# Shaping a nanobody against an archaeal L7Ae family protein

The target is an archaeal ribosomal L7Ae/L30e/S12e/Gadd45 family protein: MIENLQKALKENKLVFGTKESLKSIKTGKAKEVFLAKNIDEEVKEEVEKYAKIEGIKVNILEKDNVELGALCKKPFSISVLCY

The starting binder is a nanobody: QVQLVESGGGLVQPGGSLRLSCAASRSLLGVKYVGWYRQAPGKERESVASHWTGESPDYADSVKGRFTISRDNAKNTVYLQMNSLKPEDTAVYYCTTLDRETNRLSWGQGTQVTVSS

A model of the two together, with the target as the first chain:
Amino acid sequence: MIENLQKALKENKLVFGTKESLKSIKTGKAKEVFLAKNIDEEVKEEVEKYAKIEGIKVNILEKDNVELGALCKKPFSISVLCY
Amino acid sequence: QVQLVESGGGLVQPGGSLRLSCAASRSLLGVKYVGWYRQAPGKERESVASHWTGESPDYADSVKGRFTISRDNAKNTVYLQMNSLKPEDTAVYYCTTLDRETNRLSWGQGTQVTVSS
Repeated sequence: MIENLQKALKENKLVFGTKESLKSIKTGKAKEVFLAKNIDEEVKEEVEKYAKIEGIKVNILEKDNVELGALCKKPFSISVLCY
Repeated sequence: QVQLVESGGGLVQPGGSLRLSCAASRSLLGVKYVGWYRQAPGKERESVASHWTGESPDYADSVKGRFTISRDNAKNTVYLQMNSLKPEDTAVYYCTTLDRETNRLSWGQGTQVTVSS
């Protein structure tokens, strides 16, 4: 789970953020989605809805949005990301 | 929230070395992550070194083998040893910590590093 995220990070394949991730999900380009543990419920429901329609795997991580930003080596928080 | 103060920046010739310090206002035992970022004029802030407690440090490709992150828990200080400095390393360097209990990221105000002949 986290290993696939870290691999995608090193390969520069990640899409960061809710808006850009939803776009990738809705167009069927996303392979796997990762959500922060503290994701807003409305955002989680929207992501899961479209991911289910497109058959895309959704992973809820044990990391909050701030931790996920740090893991991805970004100076900002990240709640949704995909590759 | 931890308060962080960076020091040790300055002007250095290419090939030189600097050691940056980041003094924390509270015990570093209360953080799960320490990191160094840098920002050159007109560029986005970028990760330089990362260290999650219990894991090996990780570095940007551009600094691997030249920079080393470390910390001294007794002094509540995080360090960045910078060797073989290049003009491309010129930037304001920021340290950051992730508080274990609050899960919030704290930033210092930065220290300027200038590598020039």

The binder initially sits against a target helix bearing Val66, Glu67, Ala70 and Leu71, flanked by loops containing Asp64 on one side and Lys73, Lys74 and Pro75 on the other. All structures here are computed, so every effect on binding is a prediction rather than a measurement.

Substitutions are in the binder, which is numbered sequentially, not by an antibody scheme. Each variant is built on and compared with the parent sequence, the best design so far.

## 1. D58S/L98N/L105S

Q: Good or bad for binding: D58S/L98N/L105S?

A: Very bad, the prediction says. No reliable binding arrangement emerges. In the parent, Asp58 of CDR2 forms a salt bridge with the target's Lys73, while Leu98 and Leu105 of CDR3 rest on its Val66. Small polar replacements remove both charge and hydrophobic cover, and either loss could matter.

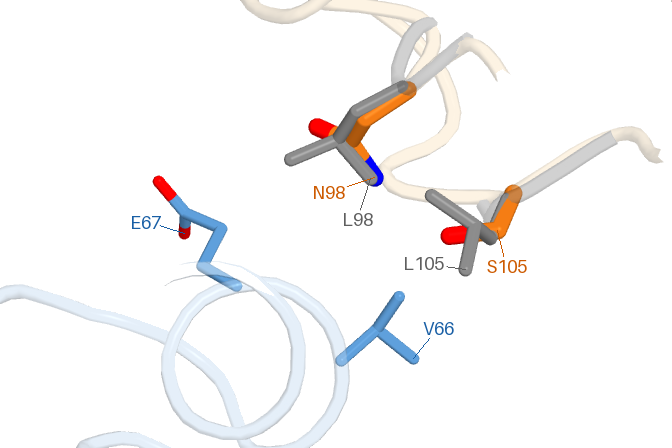
L98N/L105S laid onto the parent's pose near target Val66 and Glu67, with old side chains gray, new ones orange and target residues blue. Dashes in these pictures mark polar contacts in a single prediction; the discussion ignores those that don't recur across predictions.

## 2. L98M

Q: In your opinion, does L98M push affinity up or down?

A: Predicted affinity goes up, and this variant becomes the parent sequence. Met98 lies against the target's Val66 and Glu67 just as leucine does, so the contacts alone do not explain the gain. Methionine's flexible, unbranched chain may fit that surface more comfortably.

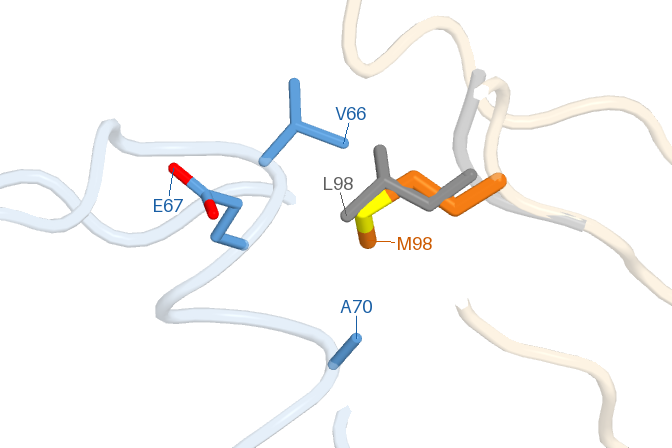
L98M beside target Val66, Glu67 and Ala70.

## 3. N103Q

Q: True or false: N103Q strengthens binding to the target.

A: False; predicted binding weakens. Asn103 in CDR3 hydrogen-bonds to the target's Asp64 and Glu67, whereas Gln103 only grazes them and Val66. In this pose, one extra carbon seems to misplace the amide, and closer contact between the binder's Leu105 and target Val66 does not compensate.

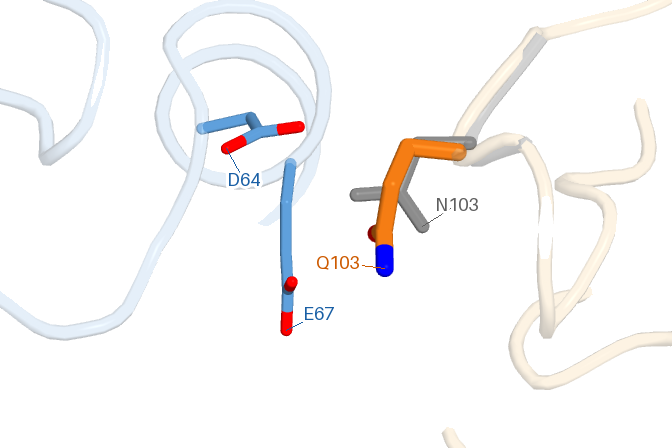
N103Q beside target Asp64 and Glu67.

## 4. Y33G/D58N/L105Y

Q: Is the interaction likely to be reinforced by Y33G/D58N/L105Y?

A: No, it is likely to be badly undermined. The model cannot place the binder with confidence. Glycine removes the CDR1 ring resting on the target's Ala70, asparagine removes the charge paired with its Lys73, and tyrosine adds bulk near its Val66. Their effects cannot be separated here.

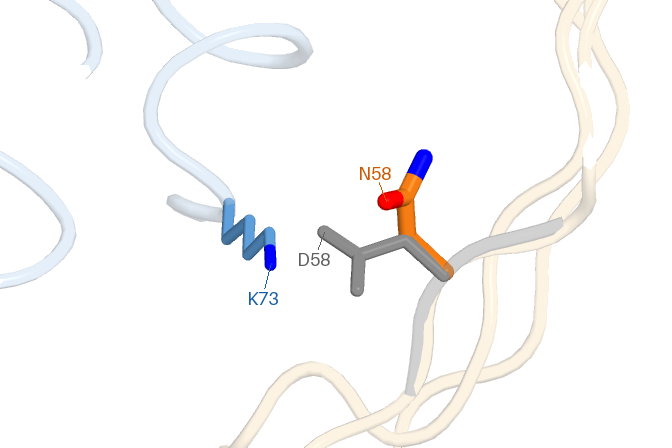
D58N laid onto the parent's pose beside target Lys73.

## 5. N103R/L105F

Q: True or false: N103R/L105F would cost the binder some of its binding.

A: True; the predicted loss is large, with no dependable pose. Arginine might seem suited to the target's acidic Asp64 and Glu67, but it is much longer than the asparagine that bonds to them. Phenylalanine also enlarges a side chain that only brushes target Val66. The pair may be difficult to accommodate together.

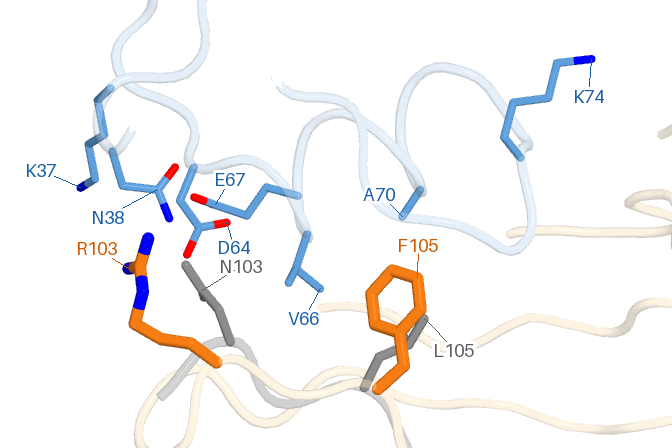
N103R/L105F laid onto the parent's pose, with target residues including Asp64, Val66, Glu67 and Ala70.

## 6. Y33G/V34M/M98L

Q: Good or bad for binding: Y33G/V34M/M98L?

A: Very bad in the model, which settles on no clear pose. The variant deletes the ring contacting the target's Ala70 and gives up the favorable methionine beside its Val66. The binder's Val34 has no consistent target contact, so enlarging it could act indirectly, through the shape of CDR1.

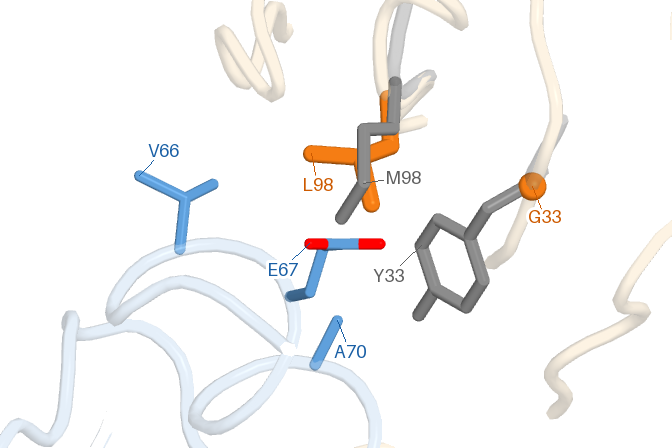
Y33G/M98L laid onto the parent's pose near target Val66, Glu67 and Ala70.

## 7. W52D/D58Y/N103G

Q: Would you expect W52D/D58Y/N103G to push affinity up or down?

A: Sharply down, by prediction, and the binder's placement becomes uncertain. In CDR2, an acid replaces the aromatic ring against the target's nonpolar Ala70, and tyrosine cannot form the salt bridge to its Lys73. Glycine also lacks the amide that bonds to target Asp64 and Glu67. Any of these could contribute.

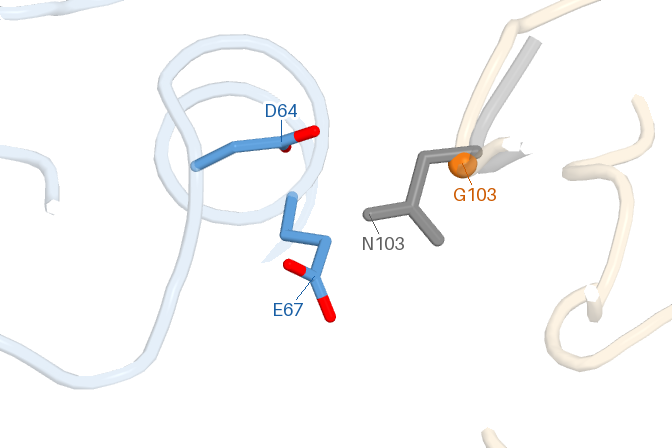
N103G laid onto the parent's pose near target Asp64 and Glu67.

## 8. K32Q

Q: True or false: K32Q strengthens binding to the target.

A: False; predicted binding is far weaker, without a convincing pose. Lys32 in CDR1 forms a salt bridge with the target's Glu67. Glutamine is polar but neutral, so this lone substitution suggests that the positive charge helps anchor the binder.

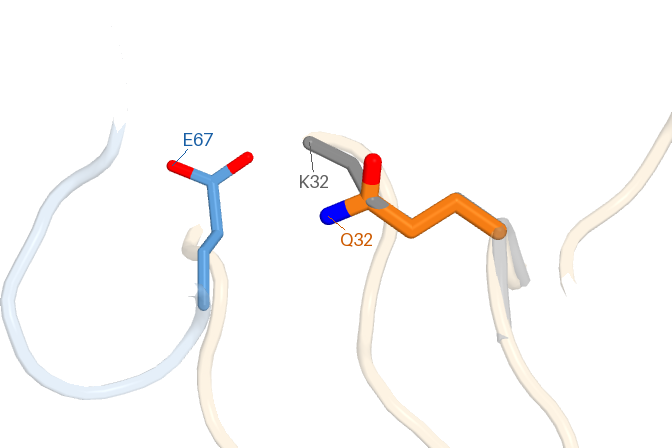
K32Q laid onto the parent's pose beside target Glu67.

## 9. W52F/M98L/N103L

Q: Is the interaction likely to be reinforced by W52F/M98L/N103L?

A: No, it is likely to be greatly weakened. Leu103 cannot make asparagine's hydrogen bonds and merely skims the target's Val66, Leu98 keeps methionine's partners, and the binder's Arg45 leaves target Pro75. Phe52 extends from target Ala70 to Lys63, Glu67 and Leu71, and the binder's Glu55 pairs with Lys63. These additions apparently fail to offset the losses.

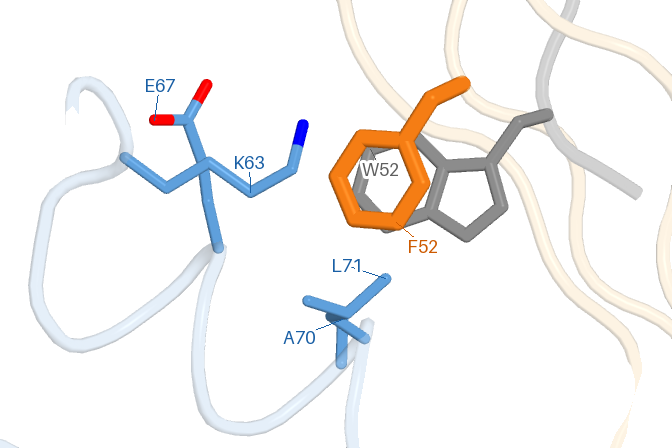
W52F beside target Lys63, Glu67, Ala70 and Leu71.

## 10. L105Y

Q: True or false: L105Y would cost the binder some of its binding.

A: True; much of the predicted binding is lost, and no pose is well supported. The binder's Leu105 makes only light contact with target Val66, yet a larger residue does not automatically help. Tyrosine's hydroxyl may lack a partner, or its ring may not fit with the present neighbors.

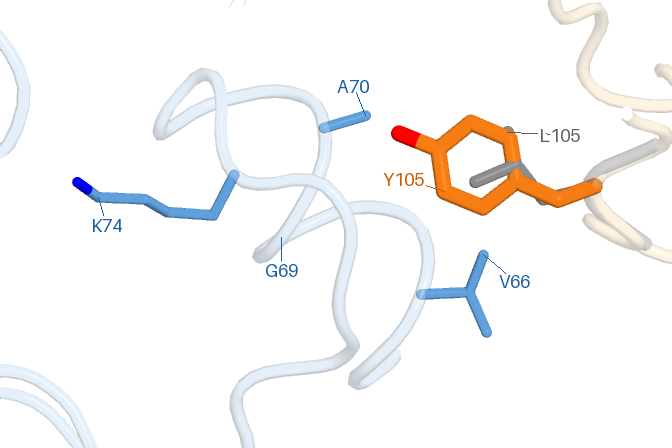
L105Y near target Val66, Gly69, Ala70 and Lys74.

## 11. W52F

Q: Good or bad for binding: W52F?

A: Neither, as far as the model can tell, so the parent stays. Phe52 keeps tryptophan's contact with the target's Ala70 and adds Leu71, while the binder's Asp58 nestles against target Lys73. Either aromatic ring seems adequate for this nonpolar patch.

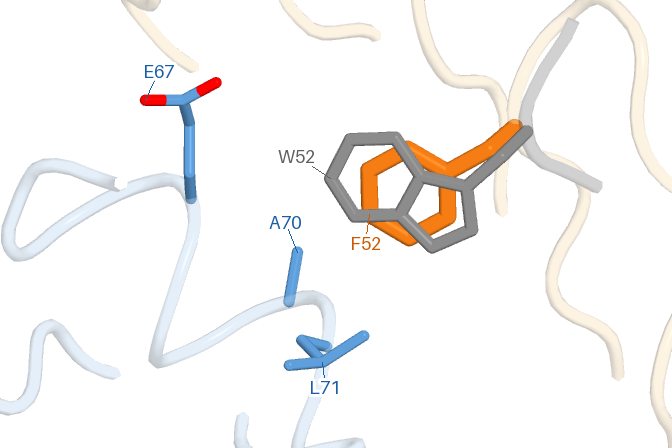
W52F beside target Glu67, Ala70 and Leu71.

## 12. S50N/W52F

Q: What is your view: does S50N/W52F push affinity up or down?

A: Neither direction, the prediction suggests, and the parent is kept. Ser50 in CDR2 has no stable target contact, and Asn50 only just reaches the target's Ala70 and Lys73. Phe52 again covers target Ala70 and Leu71. Such a glancing asparagine contact appears to add little.

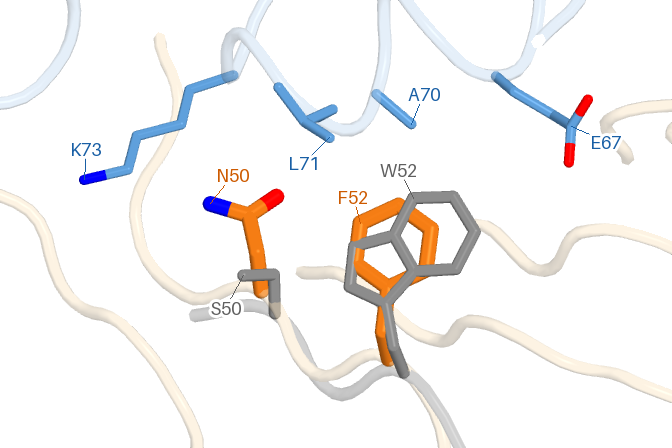
S50N/W52F beside target Glu67, Ala70, Leu71 and Lys73.

## 13. S50N/S56G

Q: True or false: S50N/S56G strengthens binding to the target.

A: True, predicted binding improves, and both substitutions enter the parent sequence. Asn50 brushes the target's Lys73, while binder position 56 has no regular target contact before or after, so the contacts explain little. Glycine may ease a turn in CDR2, but neither substitution is tested alone.

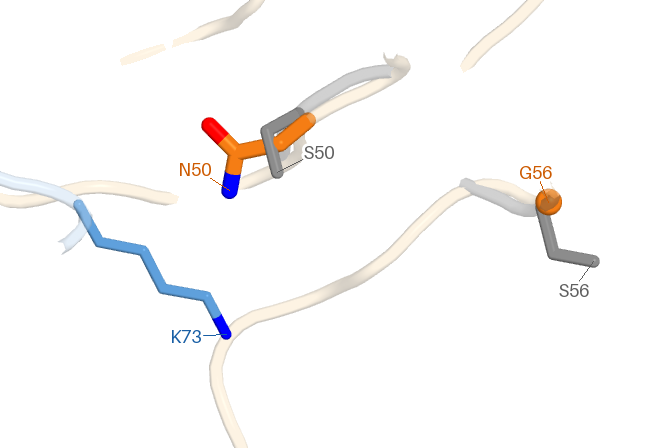
S50N/S56G with target Lys73.

## 14. Y33R/D58G/Y59F

Q: Is the interaction likely to be reinforced by Y33R/D58G/Y59F?

A: No, it is likely to be severely undermined, and the model finds no trustworthy pose. Arginine puts a charge where tyrosine meets the target's Ala70, and glycine removes the salt bridge to its Lys73. The binder's Tyr59 has no lasting target contact, making the other two substitutions the more obvious suspects.

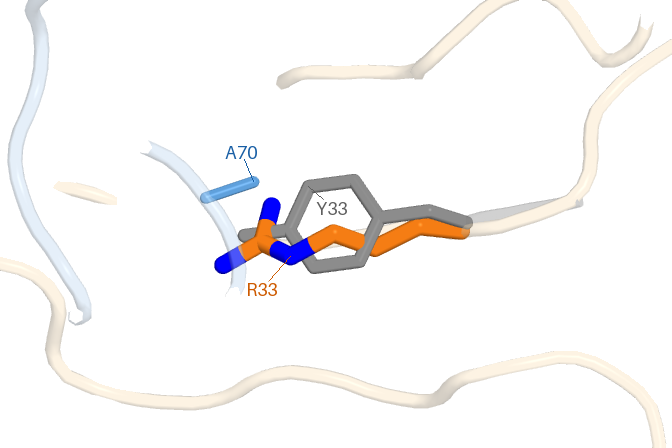
Y33R laid onto the parent's pose beside target Ala70.

## 15. W52F/M98L

Q: True or false: W52F/M98L would cost the binder some of its binding.

A: True, and the predicted cost is large. Leu98 still meets the target's Val66 and Glu67, but the binder's Asn103 loses target Asp64 and its Arg45 loses Pro75. There are gains too: Phe52 reaches target Lys63 and Glu67, and binder Asn50, Glu55 and Tyr59 make polar contacts with target Ala70, Lys63 and Lys73, respectively. Since W52F is neutral in an earlier parent, losing methionine is the likelier cause.

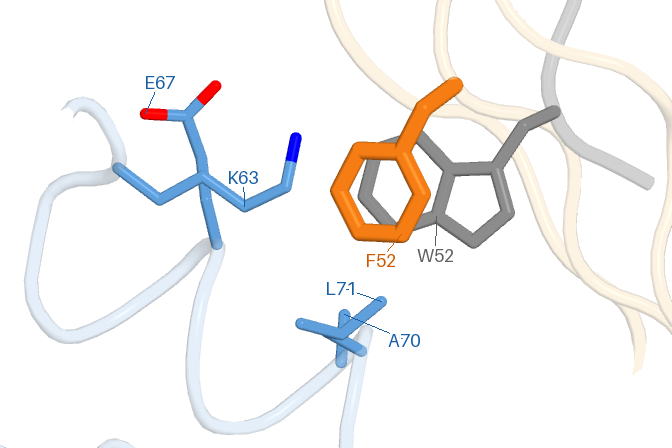
W52F beside target Lys63, Glu67, Ala70 and Leu71.

## 16. W52F/N103Q/L105F

Q: Good or bad for binding: W52F/N103Q/L105F?

A: Good, by prediction, and this variant becomes the parent sequence. The binder shifts its pose. Where leucine only grazes the target's Val66, Phe105 lies against Val66, Ala70, Pro75 and Phe76. Gln103 trades asparagine's bonds to target Asp64 and Glu67 for a backbone hydrogen bond with Asn65, and Phe52 adds target Glu67.

The binder's Lys32 gains a salt bridge to target Asp64, and its Tyr33 spreads onto Val66 and Glu67. Meanwhile, binder Tyr37, Arg45 and Met98 lose contact with target Lys73, Pro75 and Glu67, respectively.

Individually, W52F is predicted to be neutral and N103Q harmful, and L105F fares poorly alongside N103R. The benefit therefore seems to depend on the combination and its new pose.

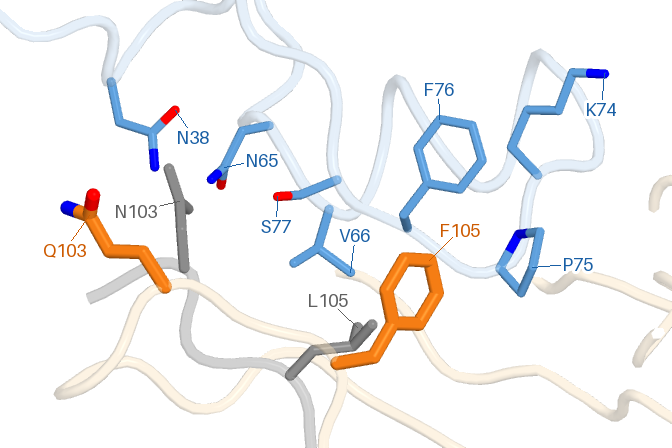
N103Q/L105F, with the old binder laid onto the new pose, near target residues including Asn65, Val66, Pro75 and Phe76.

## 17. M98L/Q103S

Q: In your opinion, does M98L/Q103S push affinity up or down?

A: Predicted affinity goes down, so the parent stays. Leu98 retains the target's Asp64 and Val66, and Ser103 retains the backbone hydrogen bond with its Asn65. The contacts do not account for the drop. It fits the earlier preference for methionine, although serine may contribute.

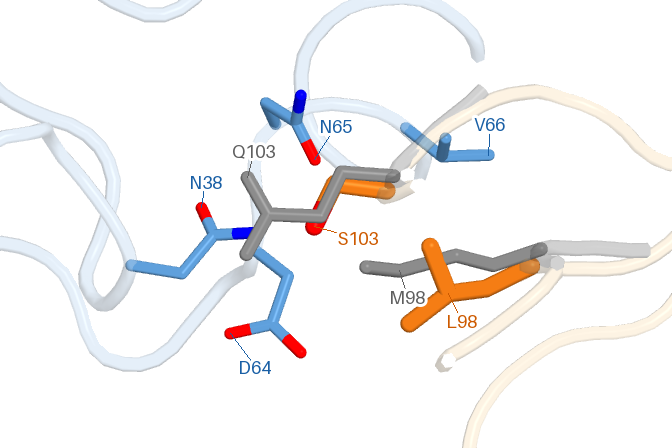
M98L/Q103S near target Asn38, Asp64, Asn65 and Val66.

## The resulting design and what the target favors

The best design is variant 16, carrying S50N/W52F/S56G/L98M/N103Q/L105F: QVQLVESGGGLVQPGGSLRLSCAASRSLLGVKYVGWYRQAPGKERESVANHFTGEGPDYADSVKGRFTISRDNAKNTVYLQMNSLKPEDTAVYYCTTMDRETQRFSWGQGTQVTVSS

It is predicted to bind far better than the starting nanobody, with a confidently modeled interface.

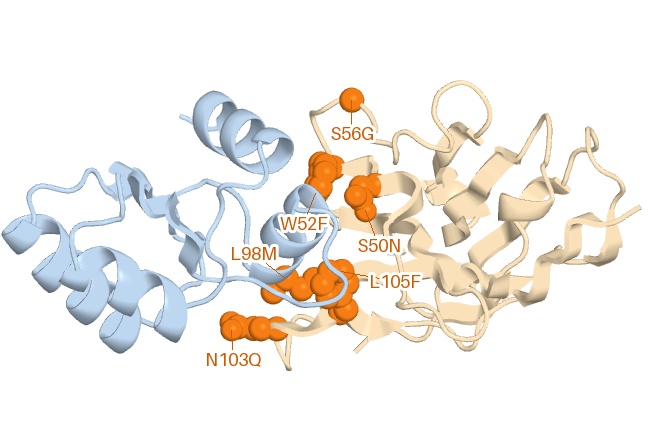
The final complex, with the target pale blue, the binder pale orange and side chains that differ from the start as orange spheres.

The predictions favor nonpolar cover over the target's Val66, Ala70, Leu71, Pro75 and Phe76. On the binder, that means methionine at 98, tyrosine at 33, either phenylalanine or tryptophan at 52 (phenylalanine in the final pose), and phenylalanine at 105 when accompanied by Phe52 and Gln103. Framework residues Tyr37 and Trp107 also rest on target Pro75.

Around this center, they favor complementary charges. The binder's Lys32 pairs with target Asp64 and Glu67, and its Asp58 with Lys73. Binder Glu55 and Arg100 pair with target Lys63 and Asp64, though neither is varied here. Hydrogen bonds involving backbone link binder Tyr37, Asn50 and Gln103 to target Lys74, Ala70 and Asn65, respectively. The preferred amide at binder position 103 appears to depend on the pose: asparagine in the original one, glutamine in the shifted one.

The predictions argue against neutralizing the binder's Lys32, returning to leucine at 98, or placing tyrosine alone at 105. Replacing its Tyr33 or Asp58 also looks risky, although those positions change only alongside others.